# Minibinder designs against a Streptomycetaceae anti-sigma factor antagonist

Target, the anti-sigma factor antagonist (possibly a single domain of it): MAVNGNDFRTAVSRWDGQVTVAITGEIDLATAAELESRVKECLAHRPRRIDLDFAQVRFCDCSGAHTLERLHHQAQEEGVVLKVTDVRAPIVARLFDLSGLADLVDG

Starting design, a 72-residue minibinder: MRKRFKELSEEEKEEFFRESPNGPYILEQLEFTKKMGKDEDAEVMKKKLRKVLKKEFPEDWEDILEYFFGEN

The two are predicted to dock like this:
Amino acid sequence: MAVNGNDFRTAVSRWDGQVTVAITGEIDLATAAELESRVKECLAHRPRRIDLDFAQVRFCDCSGAHTLERLHHQAQEEGVVLKVTDVRAPIVARLFDLSGLADLVDG
Amino acid sequence: MRKRFKELSEEEKEEFFRESPNGPYILEQLEFTKKMGKDEDAEVMKKKLRKVLKKEFPEDWEDILEYFFGEN
Repeated sequence: MAVNGNDFRTAVSRWDGQVTVAITGEIDLATAAELESRVKECLAHRPRRIDLDFAQVRFCDCSGAHTLERLHHQAQEEGVVLKVTDVRAPIVARLFDLSGLADLVDG
Repeated sequence: MRKRFKELSEEEKEEFFRESPNGPYILEQLEFTKKMGKDEDAEVMKKKLRKVLKKEFPEDWEDILEYFFGEN
């Protein structure tokens, strides 16, 4: 059983070799592994690009940052472009800046 | 025989985190949050840390928070 608040969820859309993973809620120690598992499932299909849509992500901590780093590395090894899009929450943008993940963000 | 977190030496404090499955990540998050300073974002991080600490270290969470943030 997933150990998270009711609010964390992902929704996957696939279109012409592109995948969008829309993430809602908080990425923390309780949810980071679930996010990683879902994106790895998407990577297994070898799309050209995966966008992690952060428009509804309200919080991200160090466990989330490490998860994103691992996923980015794996995507690079497999020739998949992985980007984070639409970061809205200031605390999440700050995490990305302080963690050196700004290059992962695509606007 | 059980020492409280605040009674541990610096070496023992490090071992305390290393011996918990989530301890190393929690320590990293504590140190990261301390680097954020004292603004609203840092307070959000502290509130989230309090919940995690209560779950992972139910006997020591107050001592841990006091050690990292107590007079801020």

The site combined the target's helical residues Cys62, Ser63, His66, Ile91, Arg94, Leu95, Leu98 and Ser99 with its loop residues Glu26, Asp28, Leu29, Phe59, Cys60 and Asp61. The binder faced it with helix 2 (including positions 22 to 36), a loop carrying Asp39, and helix 3 (including positions 41 to 52).

All structures and effects on binding here are computed estimates, not measurements. Each design was compared with the working design, the best so far, and its mutations were kept only if it did better.

## 1. N22G/Y25H

Binder Asn22 and Tyr25 both rested against target Leu29. As a result of N22G/Y25H, predicted affinity fell. His25 touched target Leu29 and Ser63, but Gly22 held no steady contact. Glycine removes a side chain and tends to loosen helices, which may explain the loss, though neither mutation was tested alone.

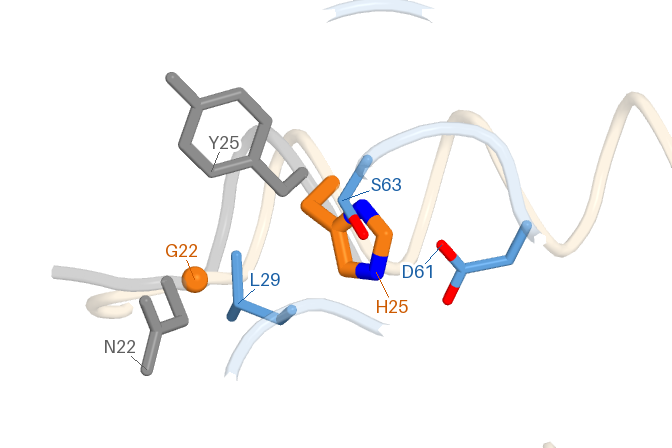
N22G/Y25H near target Leu29, Asp61 and Ser63, with old side chains in gray, new ones in orange and target residues in blue. Only one of the repeated predictions is pictured each time, with dashes for its possible hydrogen bonds; the description keeps to bonds found in a majority of the models.

## 2. K48Y

Binder Lys48 formed a salt bridge with target Glu26 and lay against Phe59. With K48Y, modelled binding held steady. Tyr48 contacted target Asp28, Phe59 and Asp61, hydrogen-bonding to the last. These interactions plausibly made up for the lost salt bridge.

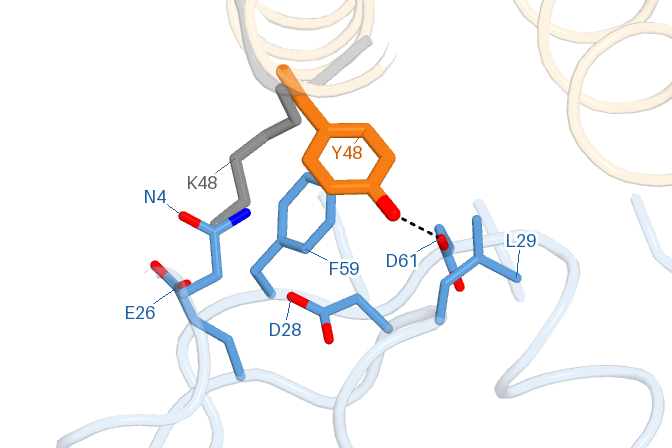
K48Y with target Glu26, Asp28, Phe59 and Asp61.

## 3. M36Y

Binder Met36 leaned on target Arg94 and shared a backbone hydrogen bond with it. In silico, the M36Y variant's affinity was on par with the working design. Tyr36 kept both interactions, reached target Leu98 and hydrogen-bonded to the backbone of Leu95. There was apparently room for a ring, although the added contacts brought no clear gain.

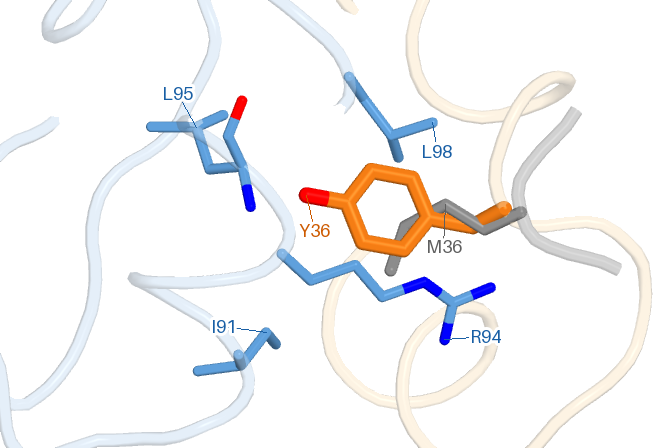
M36Y with target Arg94, Leu95 and Leu98.

## 4. E28L

Binder Glu28 touched target Cys62 and His66 and hydrogen-bonded to the histidine. With E28L, the complex was predicted to be less stable. The binder could not be placed reliably, so its new contacts were unknown. Leucine's side chain cannot hydrogen-bond, which suggests that the polar link to target His66 mattered.

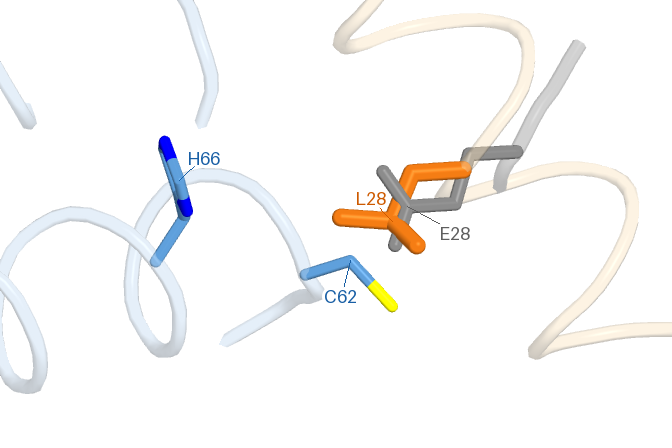
E28L with target Cys62 and His66.

## 5. N22M

Binder Asn22 had target Leu29 as its only partner. The N22M variant underperformed the working design in predicted binding. Met22 still met Leu29 and, along with binder Val52, picked up target Met1. The contacts did not explain the decline, although a chain terminus is often mobile and may offer little to hold.

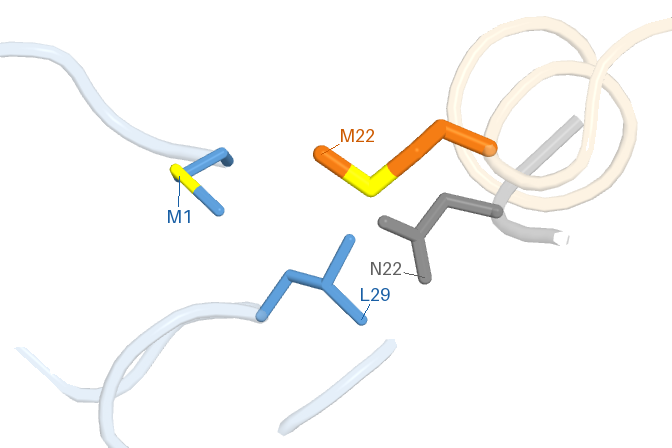
N22M with target Met1 and Leu29.

## 6. V44D

Binder Val44 sat against target Phe59 and Ile91. V44D was predicted to impair binding, and the model left the binder's position uncertain. Aspartate holds its charge close to the backbone, where it would probably have had to shed water beside these two nonpolar residues.

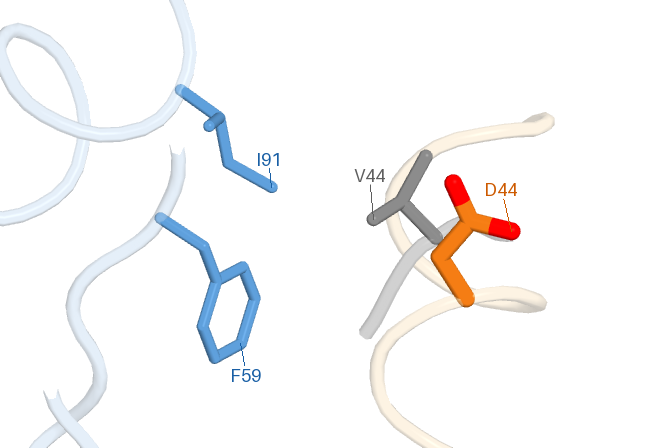
V44D with target Phe59 and Ile91.

## 7. M36Q/K48H

Binder Met36 contacted target Arg94, while Lys48 engaged target Glu26 and Phe59. As a result of M36Q/K48H, much of the predicted affinity was lost, and no dependable arrangement emerged. Glutamine is more polar than methionine, and histidine is shorter than lysine and usually uncharged. This design could not show which change was responsible.

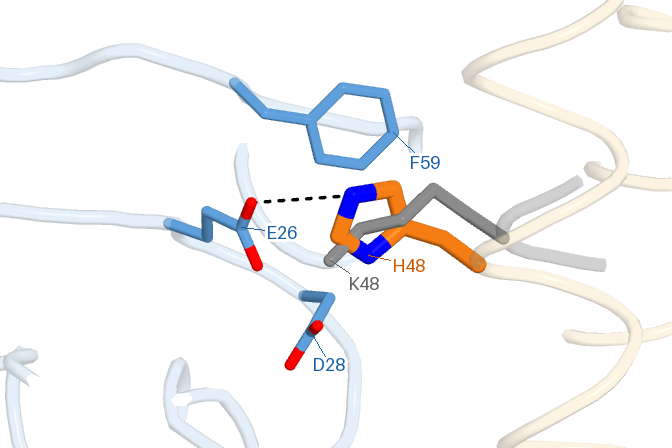
K48H with target Glu26, Asp28 and Phe59.

## 8. K48G

Binder Lys48 offered its charge to target Glu26 and its carbon chain to Phe59. With K48G, modelled binding deteriorated sharply, leaving the binder's placement in doubt. Glycine can supply neither interaction and, unlike the tolerated tyrosine, offers nothing in exchange. It may also have destabilized helix 3.

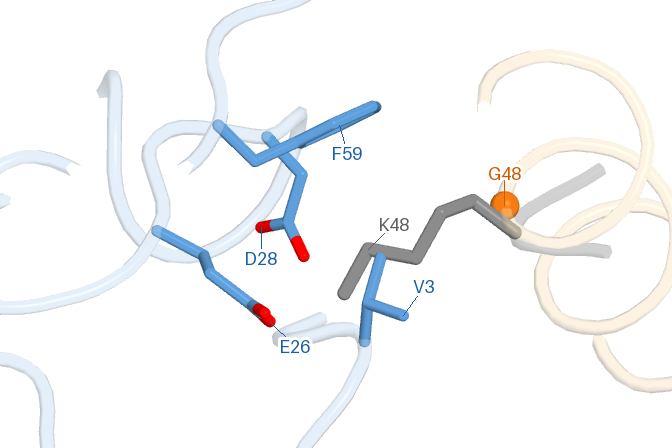
K48G with target Glu26, Asp28 and Phe59.

## 9. V44E/V52T

Binder Val44 touched target Phe59 and Ile91, and Val52 only grazed target Leu29. In silico, the V44E/V52T variant's affinity matched the working design. Glu44 retained Ile91 but lost Phe59, while Thr52 stayed at the fringe of Leu29. Glutamate's extra length may have let its charge reach water where aspartate's could not, though the second mutation clouded that comparison.

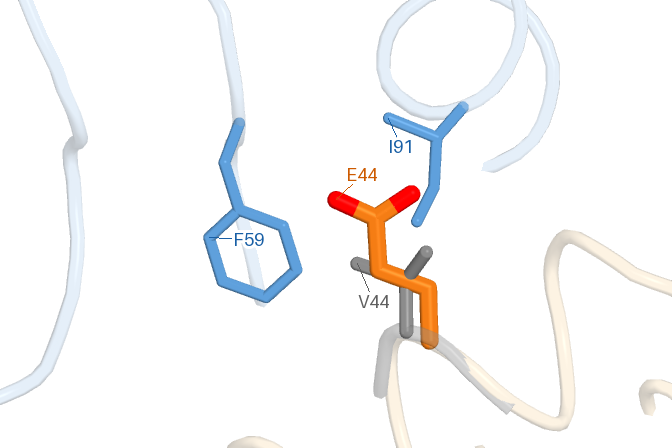
V44E with target Phe59 and Ile91.

## 10. M36Q

Binder Met36 lay along target Arg94. With M36Q alone, the complex was expected to be far less stable, and its geometry could not be trusted. This mutation was thus sufficient for a loss like that of design 7, leaving the effect of K48H unknown. Since methionine and tyrosine both served, the position probably needed a large, mostly nonpolar side chain.

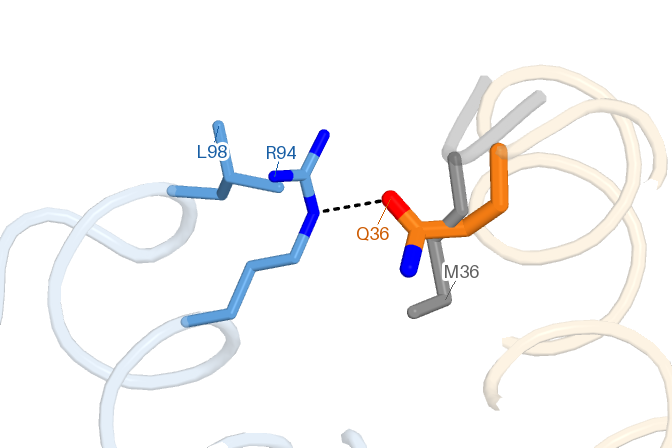
M36Q with target Arg94 and Leu98.

## 11. V44T

Binder Val44 spanned target Phe59 and Ile91. The V44T variant's predicted binding paralleled the working design, and Thr44 preserved both contacts. Threonine has nearly the same branched shape as valine, and its uncharged hydroxyl was presumably easier to accommodate than aspartate's carboxylate.

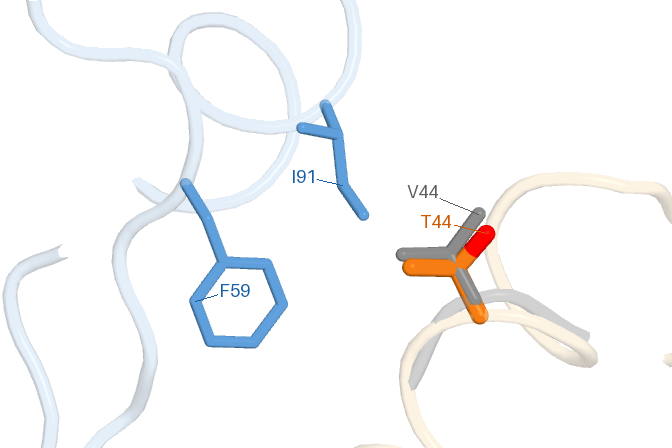
V44T with target Phe59 and Ile91.

## 12. E28M

Binder Glu28 lay beside target Cys62 and hydrogen-bonded to His66. E28M was predicted to weaken binding, and the binder again had no well-defined position. Methionine roughly matches glutamate's reach, so this result, together with E28L, pointed to the missing carboxylate more than to size.

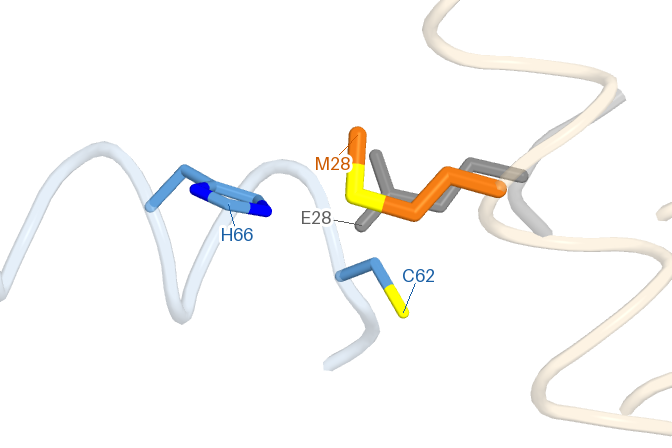
E28M with target Cys62 and His66.

## 13. D41V/V52Y

Binder Asp41 touched target Ile91 and formed a salt bridge with Arg94, while Val52 brushed target Leu29. With D41V/V52Y, predicted affinity was neither gained nor lost. Val41 contacted Ile91 and Arg94 without the bridge. Tyr52 settled against Leu29 and hydrogen-bonded to target Asp61, and binder Lys48 reached target Asp28. Either the bridge was dispensable or the new contacts offset its loss.

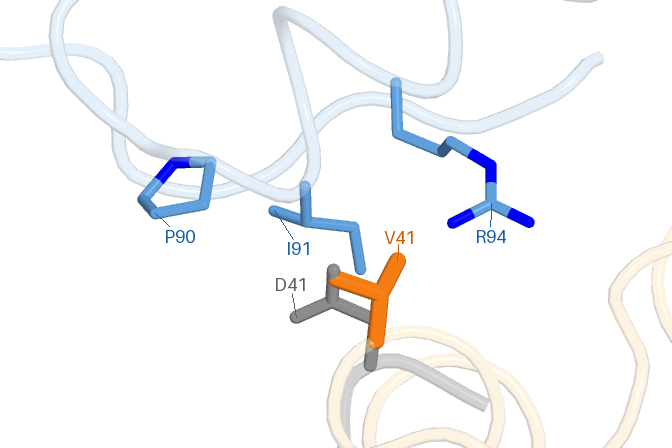
D41V with target Pro90, Ile91 and Arg94.

## 14. E28H/K48G

Binder Glu28 hydrogen-bonded to target His66, and Lys48 paired with target Glu26. With E28H/K48G, modelled binding deteriorated severely, and no credible complex was obtained. K48G had caused a large drop by itself, so this design said little about histidine at position 28.

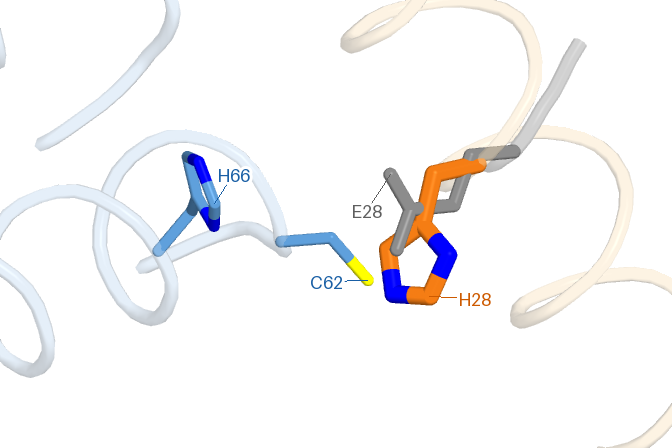
E28H with target Cys62 and His66.

## 15. N22H

Binder Asn22 abutted target Leu29. In silico, the N22H variant's affinity was level with the working design, and His22 kept that contact. The glycine and methionine designs had both fared worse, so a polar side chain of moderate size may suit this position.

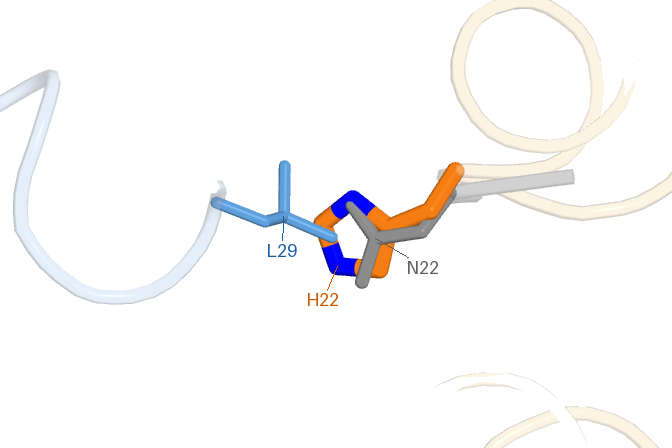
N22H with target Leu29.

## 16. K48S

Binder Lys48 stretched past target Phe59 to Glu26. With K48S, the complex was predicted to be less stable, though the drop was smaller than with glycine. Ser48 still touched Phe59 but lost the salt bridge. It was probably too short to reach the target's acidic residues, as lysine and tyrosine did.

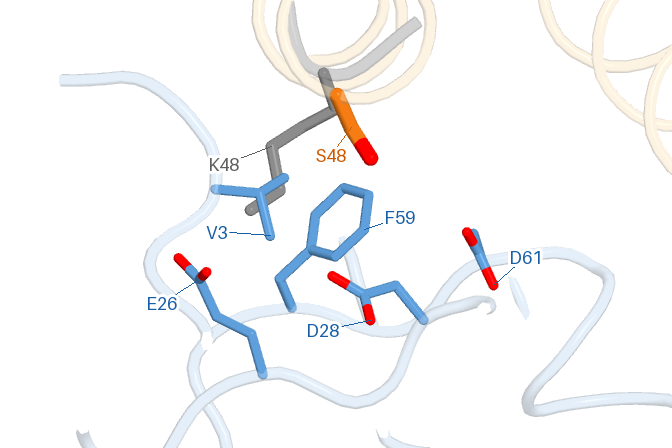
K48S with target Glu26, Asp28, Phe59 and Asp61.

## 17. M45H

Binder Met45 nestled against target Phe59 and Ile91. The M45H variant outperformed the working design in predicted binding and replaced it. His45 kept both contacts and added target Asp61. An imidazole ring can present a flat face to nonpolar neighbours and a polar edge to a carboxylate, which likely suited this mixed surface, although no hydrogen bond was seen.

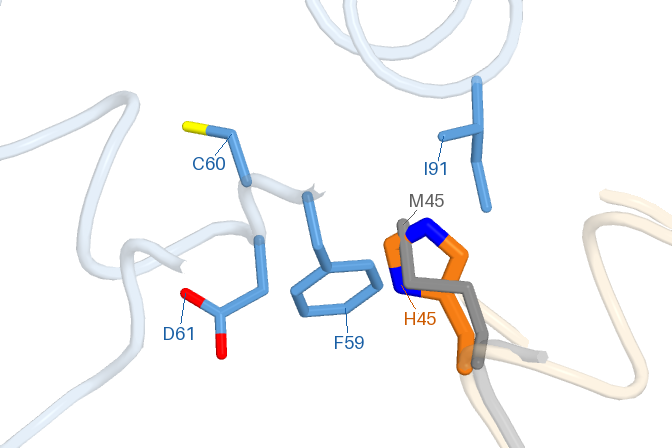
M45H with target Phe59, Cys60, Asp61 and Ile91.

## 18. E28D/F32I

In the working design, now carrying M45H, binder Glu28 contacted target Cys62 and His66, and Phe32 contacted target Cys62, Leu95 and Leu98. E28D/F32I was predicted to improve binding, and both mutations were carried forward.

Binder Asp28 kept the Cys62 contact and, with its carboxylate retained, the hydrogen bond to His66. Ile32 held all of phenylalanine's partners and added target Ser99, while binder Met36 gained target Leu98. The smaller side chains may have let helix 2 sit closer, but neither mutation could be credited separately.

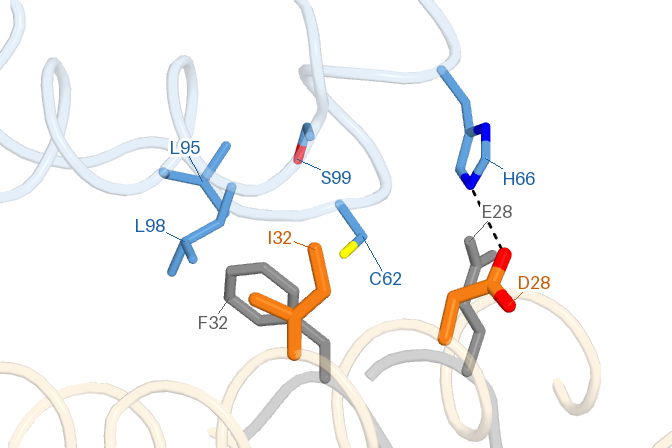
E28D/F32I with target Cys62, His66, Leu95, Leu98 and Ser99.

## 19. Y25T

In the working design, which now held E28D/F32I/M45H, binder Tyr25 only skimmed target Leu29 and Cys62. As a result of Y25T, predicted affinity rose, and the mutation was kept. Thr25 contacted target Cys62, Ser63 and His66 and gave His66 another hydrogen bond. A compact side chain with a hydroxyl near the backbone seemingly fitted where the long aromatic had found little purchase.

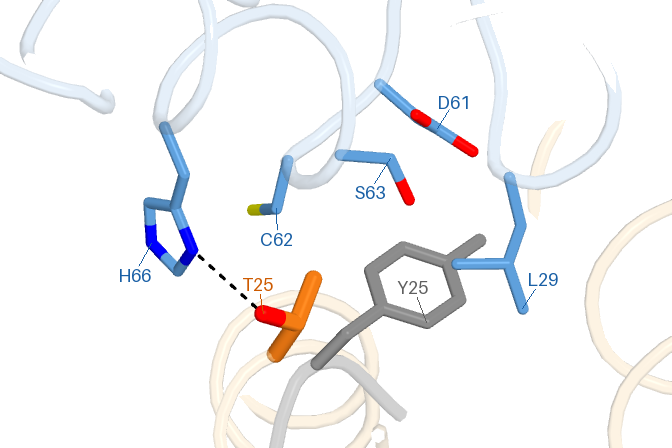
Y25T with target Leu29, Cys62, Ser63 and His66.

## The final design

The best design overall was design 19, carrying Y25T/E28D/F32I/M45H. Its predicted binding was far better than the starting design's, and its interface was modelled with confidence.

Final sequence: MRKRFKELSEEEKEEFFRESPNGPTILDQLEITKKMGKDEDAEVHKKKLRKVLKKEFPEDWEDILEYFFGEN

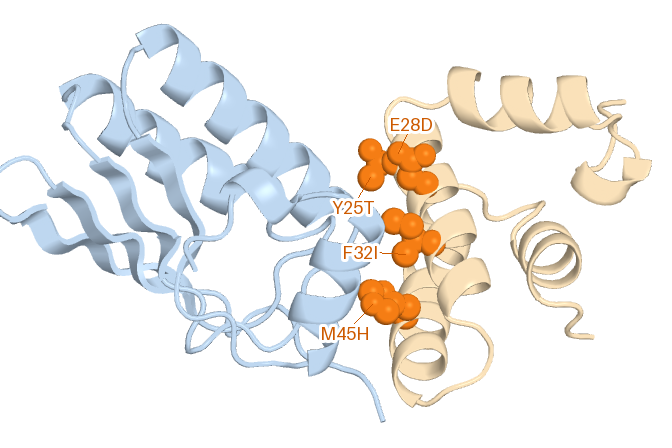
The final complex, with the target in pale blue, the binder in pale orange and the side chains changed from the start as orange spheres.

## What the predictions favor at this site

Along binder helix 2, the predictions favored short hydrogen-bonding side chains facing target His66: threonine at 25 and a carboxylate at 28. They favored hydrophobic ones further along, with isoleucine at 32 (tested only alongside E28D) against target Cys62, Leu95, Leu98 and Ser99, and methionine or tyrosine at 36 against target Arg94 and Leu98. Binder Gln29, hydrogen-bonded to the backbone of target Cys62, and Asp39, paired with target Arg94, persisted but were never varied.

Along helix 3, they favored histidine at 45, among target Phe59, Asp61 and Ile91, and valine or threonine at 44. Position 48 needed enough length to cover target Phe59 and a polar tip for the nearby acids. Tyrosine served, and the retained lysine ended up bridging both target Glu26 and Asp28. Binder positions 41 and 52 tolerated change in paired mutations, and 22 accepted asparagine or histidine.

The predictions argued against methionine at 22, leucine or methionine at 28 and aspartate at 44. They also disfavored serine at 48 and, most strongly, glycine at 48 or glutamine at 36.